Side-chain chemistry at a minibinder interface with a fructose phosphotransferase

A protein surface that mixes hydrocarbon, exposed backbone and charges of both signs poses an awkward problem: a binder must cover the nonpolar parts while compensating any polar group that it strips of water. The site considered here, on protein-N(pi)-phosphohistidine--D-fructose phosphotransferase from Gammaproteobacteria, is such a surface. All structures and binding outcomes below come from computation, not experiment.

The target sequence is: MIKLHISAVTACISGVAHTYMAATQLEKIAPSRNWQIKVETQGALGIENELQPDDIAQSDVVLLIHNTAIKMPERFEKCRCIEMDISQFLLNNNKLCQAVEKIMLRPQGTRVVLD

The starting design, a 92-residue minibinder, is: GNGGYDVAKFKVLFAALVNDFREFARDGDPDEADLGEAYLAFFQQAERAGLSISEFLRRLEPFTERMARESPNGALFELFYEFFMELAEKLR

The predicted pose of the binder on its target:
Amino acid sequence: MIKLHISAVTACISGVAHTYMAATQLEKIAPSRNWQIKVETQGALGIENELQPDDIAQSDVVLLIHNTAIKMPERFEKCRCIEMDISQFLLNNNKLCQAVEKIMLRPQGTRVVLD
Amino acid sequence: GNGGYDVAKFKVLFAALVNDFREFARDGDPDEADLGEAYLAFFQQAERAGLSISEFLRRLEPFTERMARESPNGALFELFYEFFMELAEKLR
């Protein structure tokens, strides 16, 4: 069984709840899917658990779960990226999990935006 | 110390969450509005009562368990509790 290395960013413009609930949810679903995950949060408490260049370079997929602009988005331009609205992710994460499986069939640099 | 919690950081977190709950109740998706209305009332009541952090956490658990059981949005209540307890543990 091959582990996926996943980097994620959760971000909301003015709050704590969305950003950290999404991060917690990602960390909860990761073990059963064999994801090794690191989640950077960009919320009212500032940037926490910041993704380092090595984290990004090793990532099979980058997850951008947000309702505001991600800071330093150029870091991910060469990655497989999946973007999803943070409220929609919190209500139902199945689409995200399916998208991770599908994007692994695509080259690095592929970008998918989920409804 | 101060009961083992960073009180200043806890107060900042508490205030930020009260603002979140007001926004959810006012402008959120109906599911998020239920979460916002319930926790806004709970947090404000705890603040008015002057609860210590330990007393607040002790009361938060059964409140969340009831909301998770009774609300159609129970999964959001459970998720909030899990994130909040993880963050609160970092403030010890």
């Amino acid at each position: 069984m091959i582990k996926l290395h996943i980097s994620a960013v959760t971000a909301c413009i003015s709050g704590v709840a969305h950003t950290y609930m999404a991060a917690t949810q990602l960390e909860k679903i990761a073990p059963s899917r064999n994801w090794q995950i690191k989640v950077e949060t960009q919320g009212a408490l500032g940037i926490e658990n910041e993704l380092q260049p090595d984290d990004i370079a090793q990532s099979d997929v980058v997850l951008l779960i947000h309702n505001t602009a991600i800071k330093m988005p150029e870091r991910f331009e060469k990655c497989r990226c999946i973007e999803m609205d943070i409220s929609q992710f919190l209500l139902n994460n199945n689409k995200l999990c399916q998208a991770v499986e599908k994007i692994m069939l695509r080259p690095q640099g592929t970008r998918v935006v989920l409804d | 110390g101060n009961g083992g919690y960073d009180v200043a950081k806890f107060k900042v977190l508490f205030a930020a969450l009260v603002n979140d709950f007001r926004e959810f109740a006012r402008d959120g998706d109906p599911d998020e509005a239920d979460l916002g209305e319930a926790y806004l009332a709970f947090f404000q009541q705890a603040e008015r009562a002057g609860l210590s952090i330990s007393e607040f956490l002790r009361r938060l658990e059964p409140f969340t368990e009831r909301m998770a059981r009774e609300s159609p949005n129970g999964a959001l209540f459970e998720l909030f509790y899990e994130f909040f307890m993880e963050l609160a543990e970092k403030l010890r």

The binder's first helix lies against the target stretch from S14 to H18, its second reaches target S87 and L91, and its fourth runs along the helical face from target Y20 to K28. Each trial mutates the binder and is judged against the baseline, the best design up to that point.

The L79F mutation severely compromises predicted affinity. In the fourth helix, L79 nestles against target M21, T24 and Q25, whereas the phenylalanine variant cannot be placed reliably on the target. A rigid ring may be too bulky for a space that accommodates leucine, and the starting design remains the baseline.

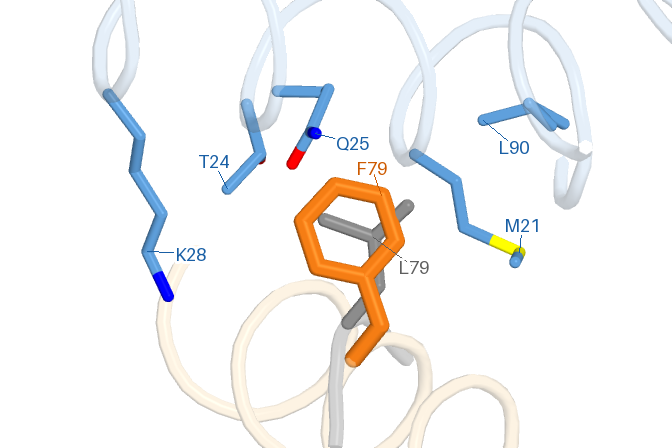
L79F beside target M21, T24 and Q25, with the old side chain in gray, the new one in orange and target residues in blue. These views use one predicted model apiece and draw its polar contacts as dashes; only those that persist from model to model count as bonds in the text.

With E86K, predicted binding goes up. E86, also in the fourth helix, holds a negative charge close to target E27, and lysine turns that likely repulsion into a salt bridge. Binder L87 also gains a contact with target L45. E86K enters the baseline.

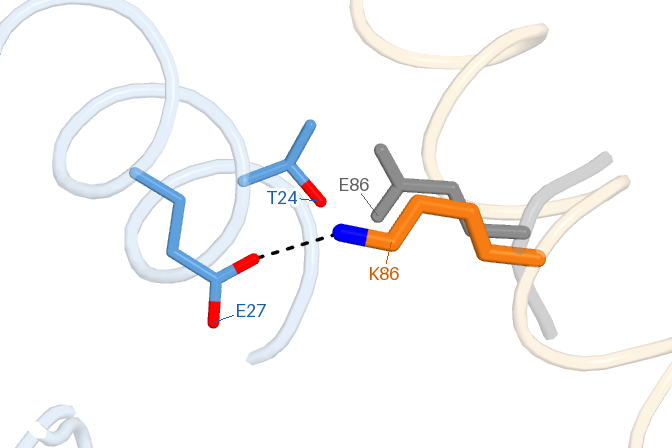
E86K beside target T24 and E27.

Given D29W, the model expects greatly diminished binding. D29 lies in a binder loop and rests against target L91; with tryptophan, no dependable complex emerges. Although a neighbouring leucine might seem to invite a hydrophobic partner, the loop may need a small polar residue to hold its shape.

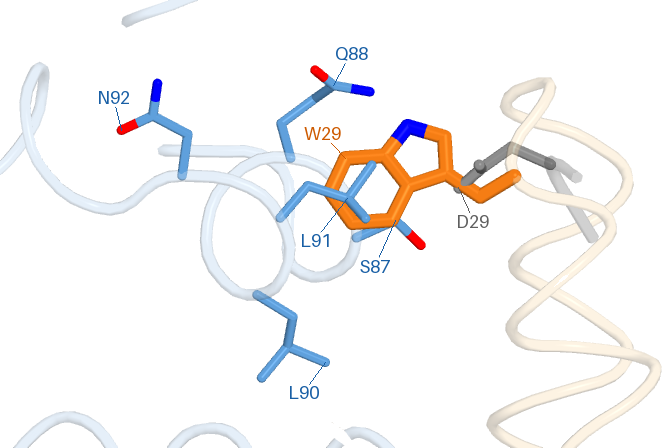
D29W, overlaid on the earlier design's pose, near target S87, Q88, L90 and L91.

D20N counts as a heavy loss for modelled binding. From the first helix, D20 hydrogen-bonds to the backbone of target V16 and A17 and packs against the latter. The asparagine variant has no well-defined bound position. Backbone NH groups at the start of a helix suit a carboxylate, which probably explains why a neutral amide of similar size is no substitute.

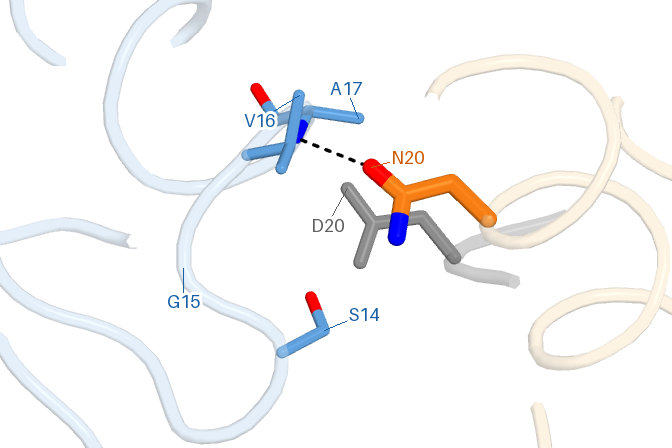
D20N beside target S14, G15, V16 and A17.

E82R leaves the design a much weaker binder in the prediction. E82, in the fourth helix, lies along target K28 and forms a salt bridge with it. Arginine would set one positive charge against another, a plausible reason why the model no longer settles on a binding mode.

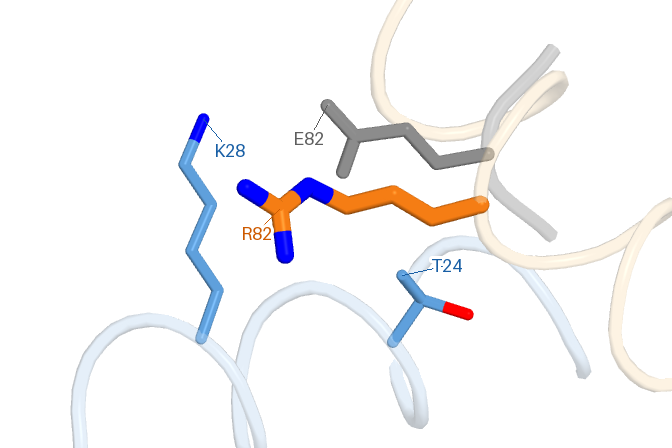
E82R beside target T24 and K28.

Relative to the baseline, F24T weakens the computed association. The ring of F24, in the first helix, covers target A17 and H18, while threonine only grazes the histidine. Binder E23, F83 and L87 also lose their contacts with target S14, V16 and L45, respectively, suggesting that the ring helps seat the wider interface.

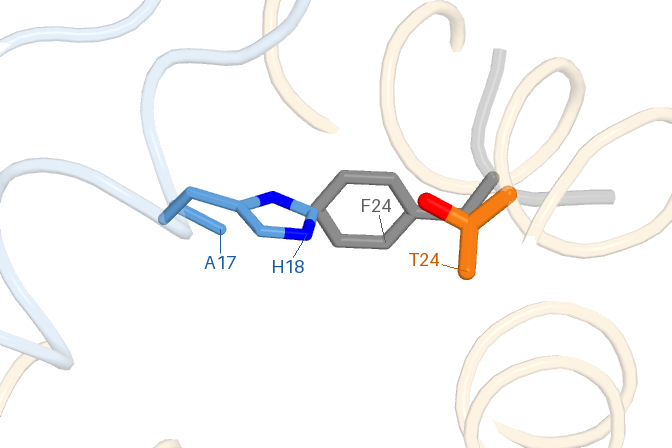
F24T beside target A17 and H18.

The E23L mutation compromises predicted affinity. E23, in the first helix, makes a hydrogen bond to target S14. Leucine cannot make that bond and scarcely reaches the serine, so it appears to offer little packing in return.

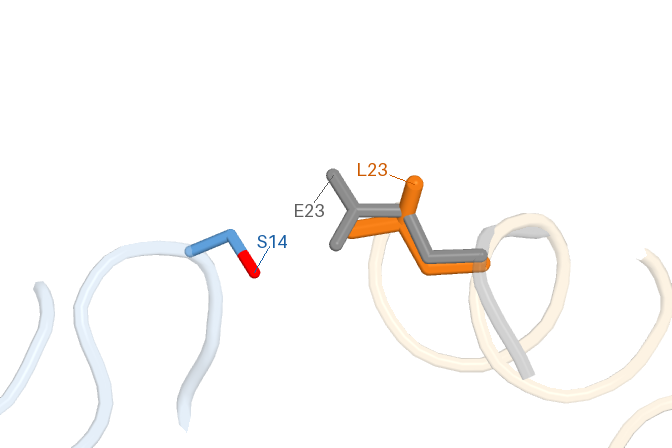
E23L beside target S14.

With A16H, modelled binding rises. Alanine at this first-helix position hardly reaches target V16, but the larger histidine packs against it. The added coverage seems to outweigh the loss of packing between binder L87 and target L45, and the baseline becomes A16H/E86K.

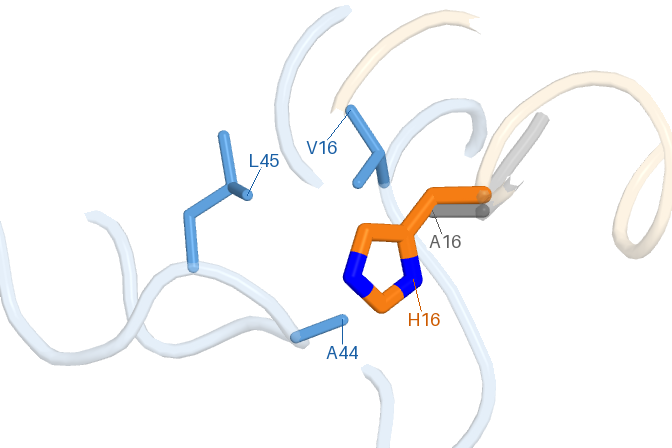
A16H beside target V16, A44 and L45.

Given D29M, binding is expected to be sharply diminished. In this baseline the loop aspartate only brushes target L91, whereas methionine packs against it. The contacts therefore do not explain the result; the cost may lie in the conformation of the loop itself.

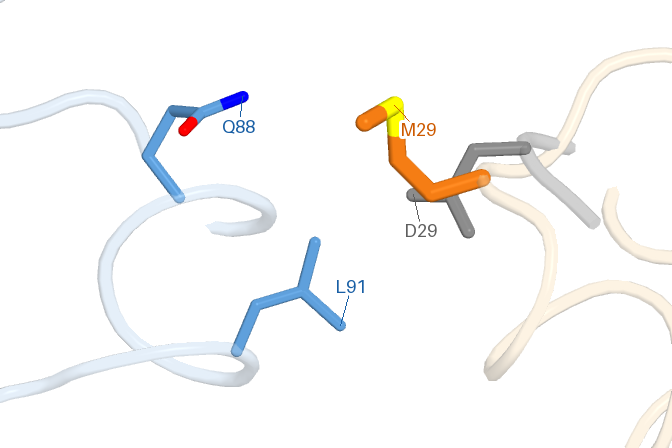
D29M beside target Q88 and L91.

E32N amounts to a loss for predicted binding. From the second helix, E32 hydrogen-bonds to target H18 and S87 and also leans on the histidine. Asparagine retains only the hydrogen bond to target H18, probably because it is too short to span both partners.

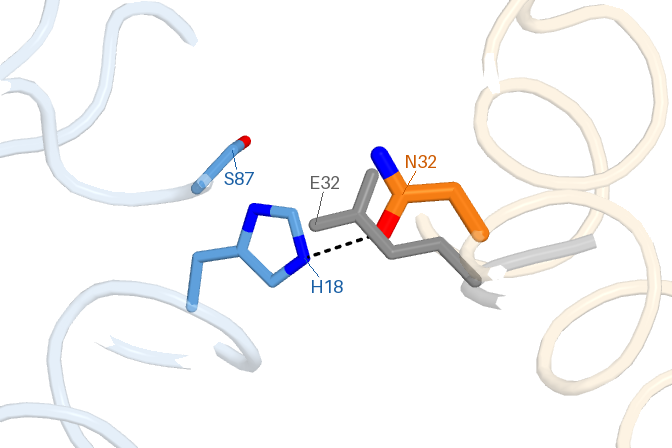
E32N beside target H18 and S87.

F24H/L79F yields what is computed to be a far weaker binder. It replaces both the ring over target A17 and H18 and the leucine against target M21, T24 and Q25, and the variant's placement is uncertain. Since L79F is already very damaging alone, the effect of the more polar ring at binder position 24 cannot be separated out.

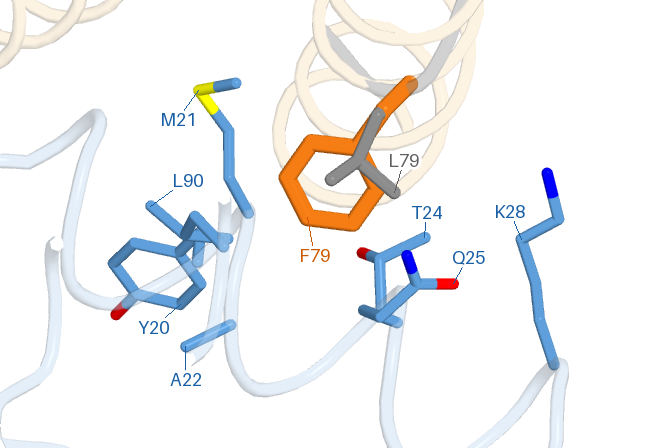
L79F in the double variant, overlaid on the earlier design's pose, near target M21, T24 and Q25.

Compared with the baseline, D29L greatly weakens the predicted association. The aspartate's light touch on target L91 gives way to a complex that cannot be modelled with confidence. Tryptophan, methionine and leucine differ in shape yet all fare badly, which suggests that this loop position does not tolerate hydrophobic bulk.

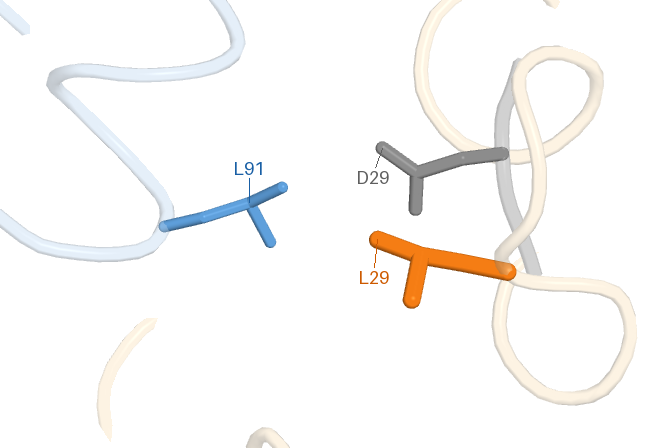
D29L beside target L91.

The F83I mutation badly compromises modelled affinity. F83 extends from the fourth helix across target V16, A17, Y20 and M21, and the isoleucine variant finds no convincing bound arrangement. Isoleucine branches close to the backbone, where it may crowd the target or sit poorly in its own helix.

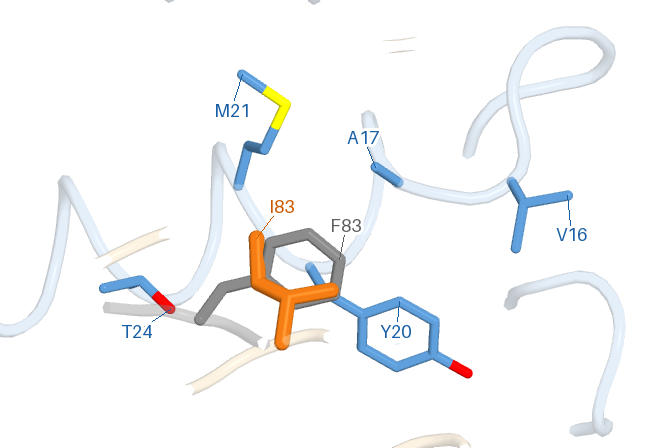
F83I beside target V16, A17, Y20 and M21.

With F80D/L87T, predicted binding falls steeply. In the baseline's fourth helix, F80 presses on target M21, while L87 only skims target V16 and L45. No trustworthy geometry is obtained for the variant. Burying a carboxylate beside methionine is a plausible cause, but neither mutation is tested alone.

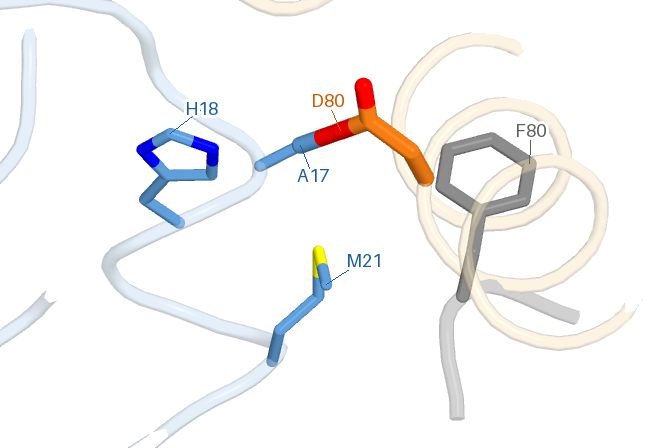
F80D beside target A17, H18 and M21.

Given F83A, the model expects greatly improved binding. Alanine keeps contact with target Y20 and M21 but gives up the ring's contacts with target V16 and A17, so contacts alone do not account for the gain. A small, helix-favoring residue may let the fourth helix settle more comfortably than either a bulky ring or a branched isoleucine allows. The baseline becomes A16H/F83A/E86K.

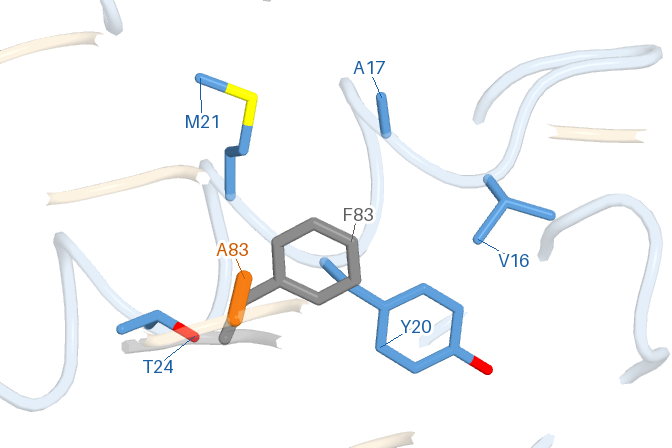
F83A beside target V16, A17, Y20 and M21.

D29N/D31A counts as a gain for predicted binding. Packing against target L91 shifts from the second helix to the loop: N29 rests on it where D29 made only glancing contact, and A31 largely relinquishes the contact made by D31. Asparagine keeps the loop residue small and polar, and shedding two charges beside a leucine may ease desolvation. Neither mutation can be credited individually, and both enter the baseline.

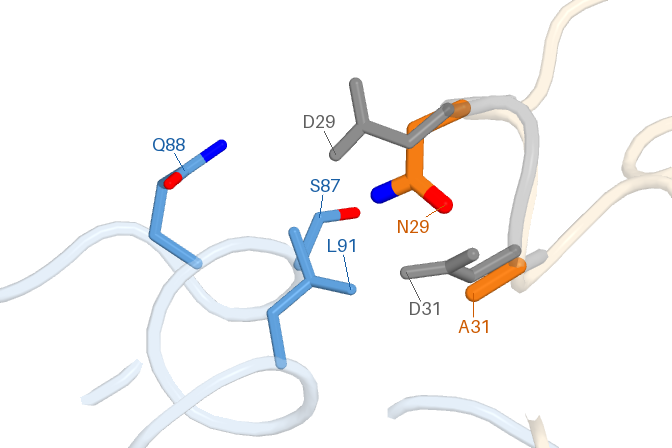
D29N/D31A beside target S87, Q88 and L91.

H16M leaves the design about as good a binder in the model. H16 now packs against target V16 and A44, and methionine keeps both contacts while also reaching target L45. The extra reach brings no evident benefit, so histidine is retained.

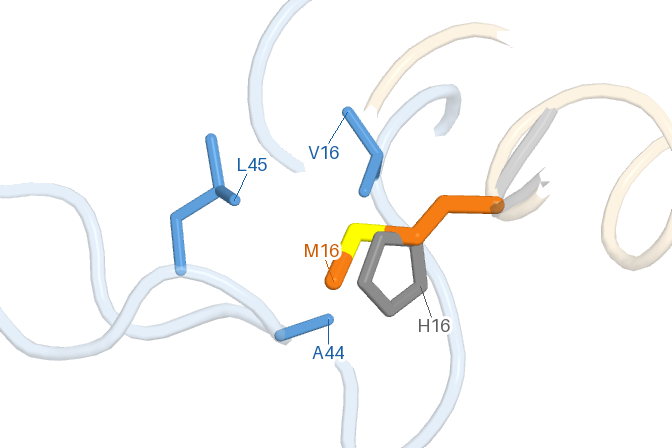
H16M beside target V16, A44 and L45.

Relative to the baseline, N19H does not appreciably alter the computed association. N19, in the first helix, has no persistent contact with the target, and histidine merely grazes target S14. The position appears peripheral, and the mutation is not kept.

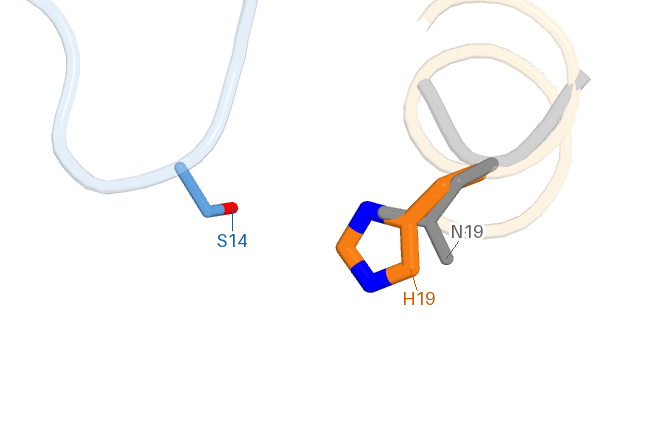
N19H beside target S14.

The best design in the series is A16H/D29N/D31A/F83A/E86K, which has a confidently modelled interface and is predicted to bind far better than the start. Its sequence is: GNGGYDVAKFKVLFAHLVNDFREFARDGNPAEADLGEAYLAFFQQAERAGLSISEFLRRLEPFTERMARESPNGALFELFYEAFMKLAEKLR

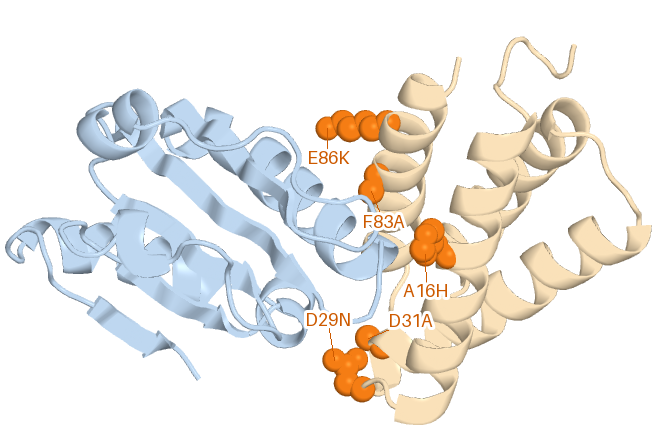
The whole final complex, with the target in pale blue, the binder in pale orange and side chains that differ from the start as orange spheres.

Taken together, the predictions favor a closely fitted nonpolar core. Binder F24 covers target A17 and H18, and L79 fits against target M21, T24 and Q25; threonine at the former and phenylalanine at the latter are best avoided. Binder position 83, facing target Y20 and M21, does much better with alanine than with phenylalanine or isoleucine, while position 16 suits a side chain long enough to reach target V16, such as histidine or methionine. Binder L17, L35, F80 and L87 add further packing, although none is tested by itself.

Around this core, the predictions favor specific polar partners: binder D20 for the backbone of target V16 and A17, and E32 for target H18 and S87, with asparagine a poor replacement for either. Glutamate is preferred to leucine at binder position 23, although its hydrogen bond is not among the final contacts. Charges are best paired with their opposites, as binder E82, K86 and the untested K90 are with target K28, E27 and E48, respectively. Beside target L91, the favored combination is binder N29 with A31, and large hydrophobic residues at position 29 are to be avoided even when they add contact.